# A helical minibinder against a Flavobacteriaceae secretion protein

Our target is a secretion protein from Flavobacteriaceae, or possibly one domain of it: MKTLKNILVGIALIATTLGLHANDARIIVSEENNVTITEENDLVEVSVLNTQQEMFQLLIISPEGKIVFDGFLGNEASLGKQFDFNSAAAGTYKFKFVTGSGATFSYDVTAGN

We start from this 67-residue minibinder: SEARRDAVVELLRRATREARGDLRKMEELVELSDRLNRYLFKDGPFSPADEADLAEIERRIEAIEAQ

Modelled complex:
């Protein structure tokens, strides 16, 4: 009876993760520069795999060029932050990331109503 | 109000620049930025509870800057 628990746990973890993710979220960015950005029901979630534990900063720039967010994401090994775009004007927002070493990269995120 | 929300966003930006290199301040600002997030795109009337929450966020950021 030594192998049954290993098989069941592995299968359950894989199936649960794939099933939940595949059913509900729109993937905008998938693991680019360790960043994943998803949208579900106007909630935009930013996730960062931060193995170097640098302090990440995020700027969100509106389609009109206004900085609507400029703050820290943190320095933990796994970072996450949600933004509610339910009342945001429809358009292409720029999500600009600044790492602790000063590197920058950005993604266009179409969101809002 | 939208004006108060925008003022708190600008205050967070200033506090973020000033907190670089101070890990305790940076961690506290992460928490406050999470509380601010629900107001970032709000364009309707701000309830008294919303105004109180914004005022509390503002006060906490100012306290961090004074440390």

The site is built mostly from strands. The target offers aromatic side chains, including Phe69, Phe72, Phe83 and Tyr93, with the charges of Asp70 and Lys81 among them. The binder meets this surface with its first two helices and adjoining loops.

The structures, and every shift in binding, come from computation and have not been checked by experiment. We compare each variant with the template, the best design up to that point.

## The Tyr93 patch and the Asp70 strand

We begin with F41W, and predicted binding is far weaker. Binder Phe41, in the loop after helix 2, sits against the target's Val68, Phe85, Ala88 and Tyr93. Tryptophan keeps those partners and adds Ser87, so lost contacts don't explain the result. Perhaps the larger ring fits less comfortably.

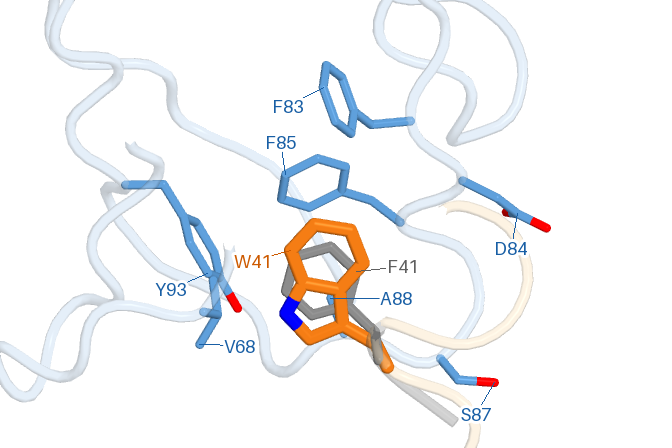
F41W beside Val68, Phe85, Ser87 and Tyr93, with the old side chain in gray, the new one in orange and target residues in blue. These views use one predicted model apiece and draw its polar contacts as dashes; a bond that most other predictions lack is treated as absent in the text.

In helix 1, R13N/T16V is predicted to impair binding severely. In the template, Arg13 lies against target Ile67 and forms a salt bridge with Asp70, while Thr16 rests on Gln57, Gly71 and Phe72. The variant gives up a charge and a hydroxyl together, and the model cannot place it reliably. We can't divide the blame.

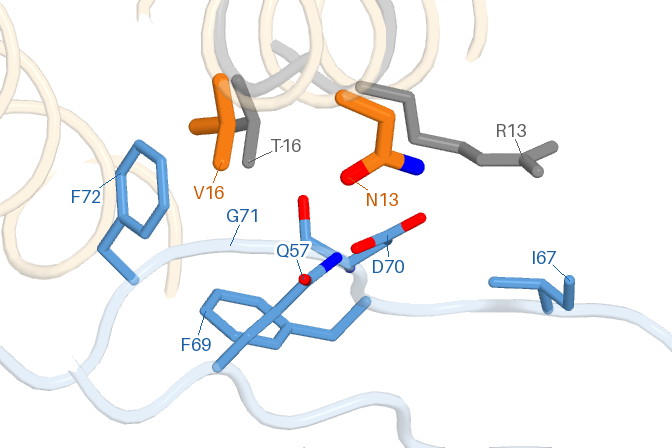
R13N/T16V overlaid on the template's pose, near target Gln57, Ile67, Asp70 and Phe72.

T16I on its own is much less likely to bind, by the model. Again no dependable complex emerges. Isoleucine is branched like threonine but larger and wholly nonpolar, which may suit this spot by target Gln57 and Gly71 poorly.

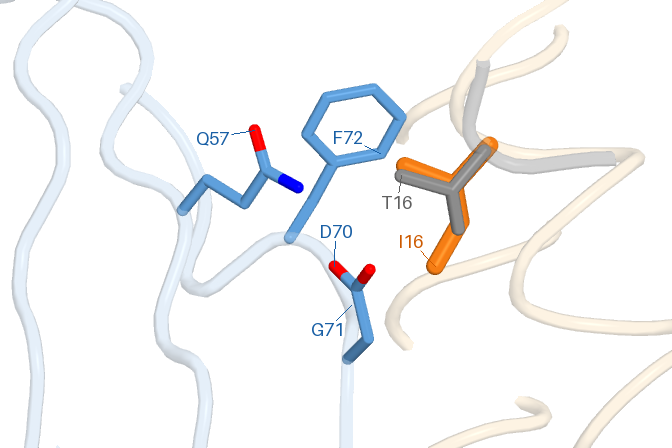
T16I overlaid on the template's pose, near target Gln57, Asp70, Gly71 and Phe72.

## Around Met55 and Phe72

With M26Q, in helix 2, predicted binding is stronger. Glutamine lies against target Met55 and Phe72 just as methionine did, and binder Arg20 loses its hydrogen bond to Gln57. The contacts don't account for the gain, though a polar tip may suit a partly exposed position. This variant becomes the template.

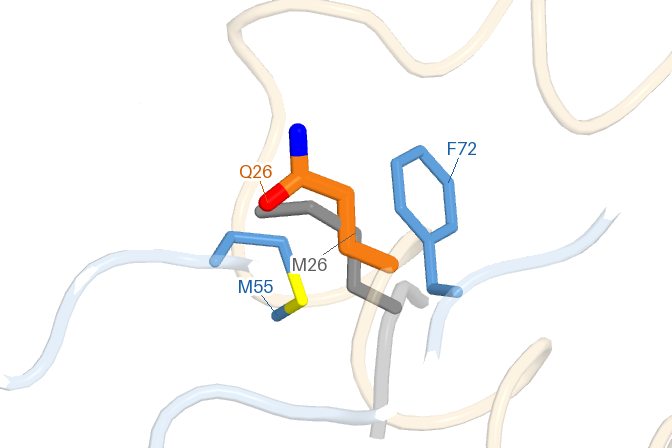
M26Q beside target Met55 and Phe72.

At the same position, Q26F scores far below the template. A ring might seem a natural partner for Met55 and Phe72, yet the model finds no convincing arrangement. Methionine and glutamine are both slender and flexible, so rigid bulk is a plausible problem.

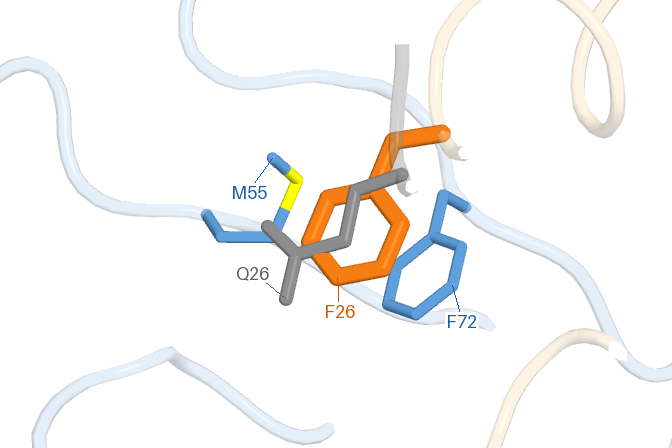
Q26F beside target Met55 and Phe72.

## Along Phe69 and its neighbors

Next comes S33L/F41R, for which predicted binding is greatly reduced. Binder Ser33 had touched target Phe69 and hydrogen-bonded to Lys81, and Phe41 had occupied its largely nonpolar patch. The variant adds bulk at one place and charge at the other, and has no trustworthy pose. Either edit could be responsible.

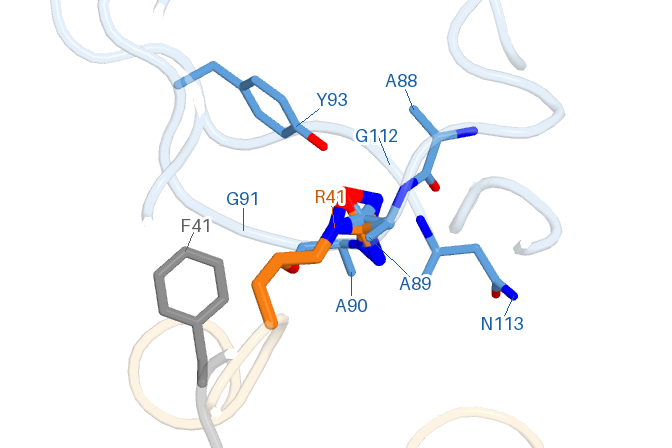
F41R with target Ala88, Ala90, Tyr93 and Asn113.

R13W is predicted to impair binding heavily. Tryptophan still lies on target Ile67 and Asp70 and also reaches Phe69, but the salt bridge is gone. Elsewhere, binder Thr16 meets Asp70, Arg20 regains its bond to Gln57, and Phe41 slips off Tyr93. The added contacts apparently cannot replace a positive charge facing Asp70.

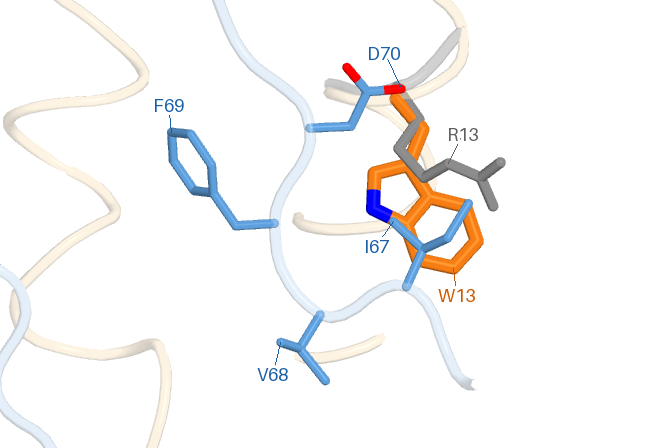
R13W beside target Ile67, Val68, Phe69 and Asp70.

For E10R/L40H, predicted binding is much weaker. Binder Glu10 only grazed target Ile67, whereas Leu40 nestled against Phe69 and Phe83. The new complex is too uncertain to read. I would suspect the polar histidine against those rings, but the charge reversal is not tested separately.

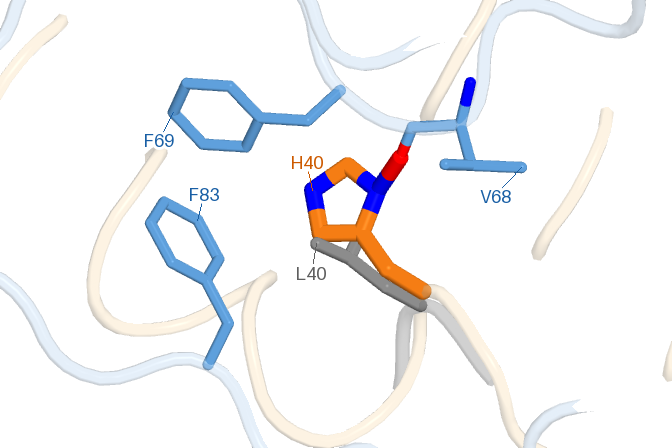
L40H beside target Val68, Phe69 and Phe83.

L12Q makes the binder far less likely to bind, by the model. Its placement becomes uncertain, although Leu12 only brushed target Phe69 and Asp70. Such light contact explains little. The leucine may help hold the binder's helices together, a job glutamine would do poorly.

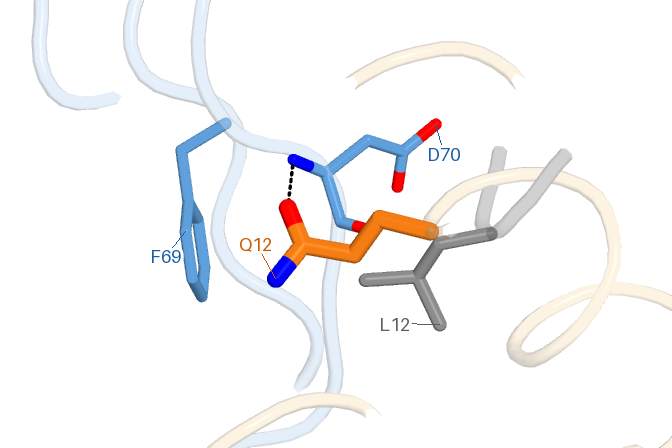
L12Q beside target Phe69 and Asp70.

With V9I/S33G, predicted binding is improved. Binder Val9 hardly reached target Ile67 and Val68, and isoleucine now settles on Val68. Glycine at 33 gives up the hydrogen bond to Lys81 and only skims Phe69, while binder Val30 gains contact with Met55. Removing a side chain may let helix 2 sit closer, but this variant can't separate the edits. We carry both forward in the new template.

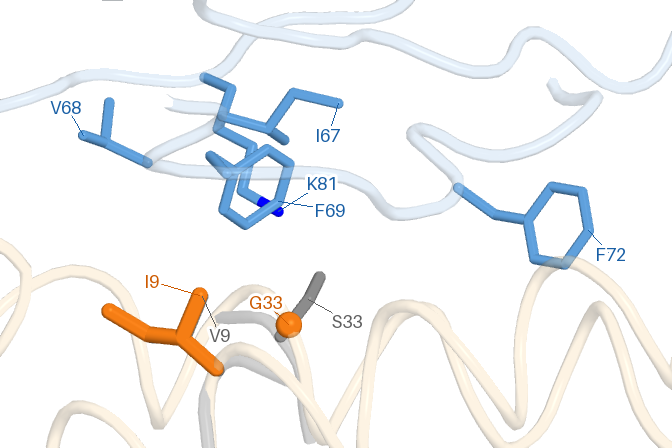
V9I/S33G with target Ile67, Val68, Phe69, Phe72 and Lys81.

## Helix 2, from Asn75 to Gln82

E27N/G33Q scores far below this template. Position 27 stays on the fringe of target Met55 and Asn75. Gln33 presses against Phe69, Gly71 and Phe72 and hydrogen-bonds to the Phe72 backbone, and binder Asn37 reaches Phe69. But binder Val30 loses Met55, Leu73 and Gly74. The long side chain may be propping the helix away, although the lost charge at 27 could contribute.

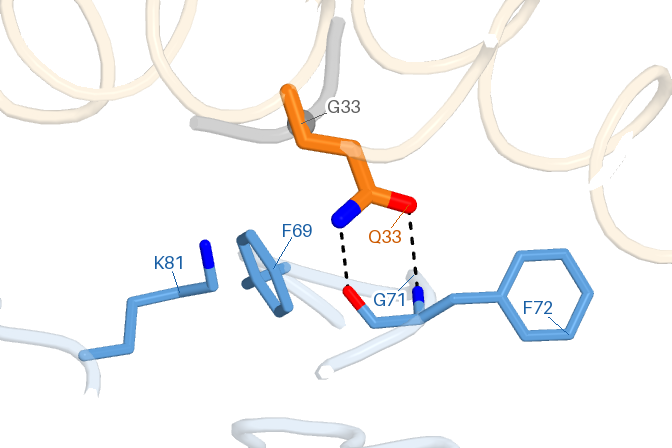
G33Q beside target Phe69, Gly71, Phe72 and Lys81.

E27D leaves predicted binding essentially unchanged. Both acids make only glancing contact with target Met55 and Asn75, so length seems to matter little here. We keep the template.

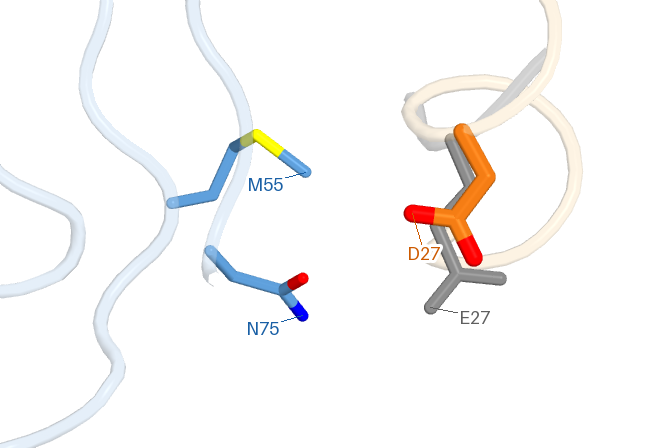
E27D beside target Met55 and Asn75.

E10Y/N37R also scores about level with the template. Tyr10 makes no lasting contact, where glutamate had grazed target Ile67. Arg37 does what asparagine did, hydrogen-bonding to the Gln82 backbone and lying on Phe83. Either polar side chain can evidently serve, and neither edit is kept.

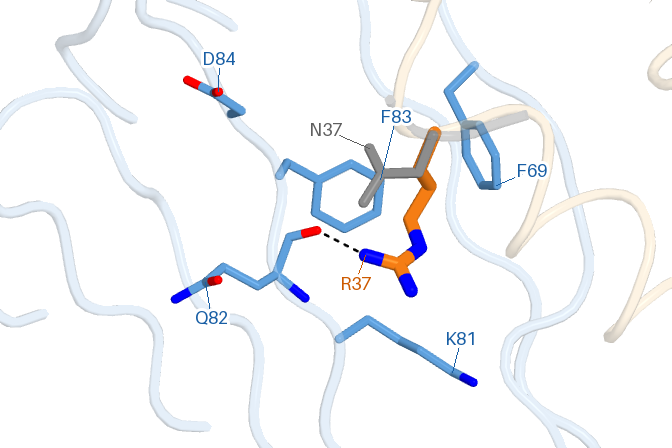
N37R beside target Lys81, Gln82 and Phe83.

## The Gly71 and Phe72 stretch, and the edges

With T16N, predicted binding is reduced. In the current template, Thr16 hydrogen-bonds to the backbone of target Asp70 as well as resting on Gln57, Gly71 and Phe72. Asparagine keeps that bond and adds another to Asp70, but loses Gln57 and Gly71, while binder Val30 loses Gly74. Taken with isoleucine, this suggests that the position needs both threonine's compact shape and its polar group.

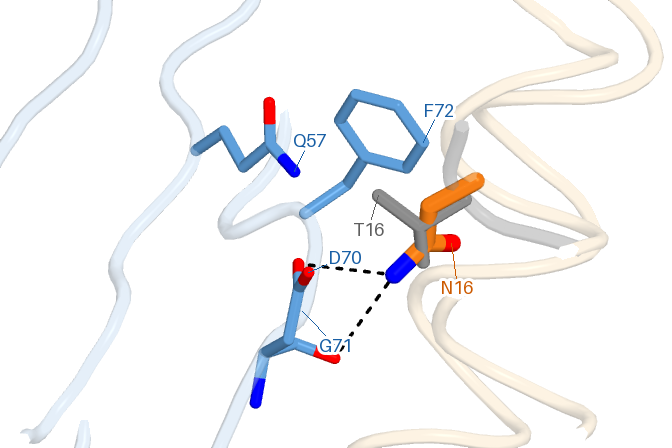
T16N beside target Gln57, Asp70, Gly71 and Phe72.

L29F/D43V is predicted to impair binding. Binder Leu29 sat firmly on target Phe72, which the larger phenylalanine scarcely reaches. Loop position 43 just brushes Ser87 either way. The loosened contact at Phe72 is the likelier cause, though the edits come as a pair.

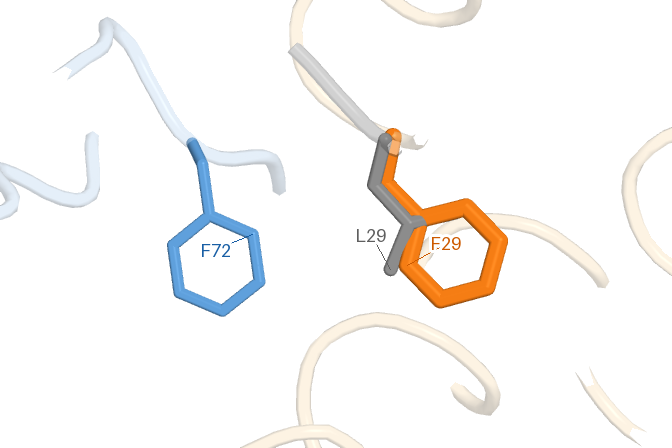
L29F beside target Phe72.

For E2P/I9V, predicted binding is about the same. Binder position 2 has no steady contact before or after, and valine now rests on target Val68 as isoleucine did. Unless proline masks a loss, the earlier gain from V9I/S33G probably owes more to the glycine. The template stays.

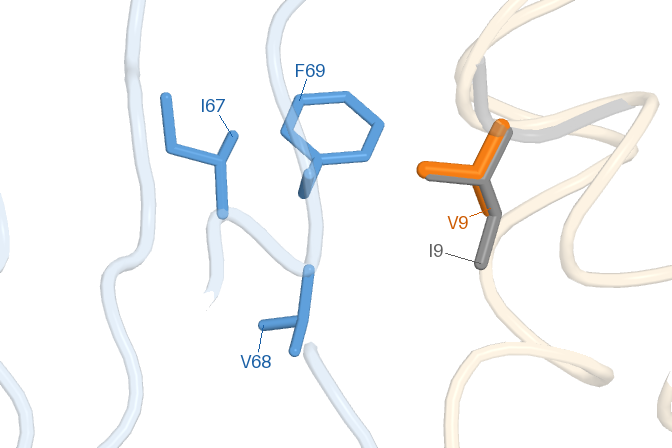
I9V beside target Ile67, Val68 and Phe69.

## What the target asks of a binder

The best design carries V9I/M26Q/S33G. Its predicted binding is far stronger than that of the starting design, and its interface is modelled with confidence: SEARRDAVIELLRRATREARGDLRKQEELVELGDRLNRYLFKDGPFSPADEADLAEIERRIEAIEAQ

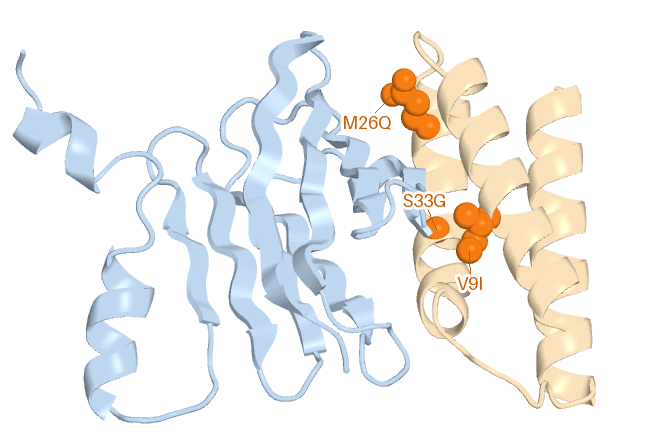
The final complex, with the target in pale blue, the binder in pale orange and side chains that differ from the start as orange spheres.

On helix 1, the predictions favor arginine at 13 to pair with target Asp70, and threonine at 16 to fit against Gly71 and bond to the Asp70 backbone. Leucine is preferred at 12, while either valine or isoleucine at 9 can cover Val68.

Around target Phe72, they favor modest nonpolar side chains, the binder's Ala19, Leu29 and Val30, with a flexible glutamine at 26. Further along helix 2, they favor minimal bulk at 33 and a hydrogen-bond donor at 37 for the Gln82 backbone. Binder Asp34 pairs with Lys81, though it is never varied. Leu40 and Phe41 complete the interface, covering the target's aromatic surface from Phe69 to Tyr93.

The predictions argue against larger rings at 13, 26 and 41 and, less certainly because those edits come in pairs, against bulk at 29 or 33 and polar groups at 40 or 41. On this surface, they favor a close fit over a side chain that simply touches more of the target.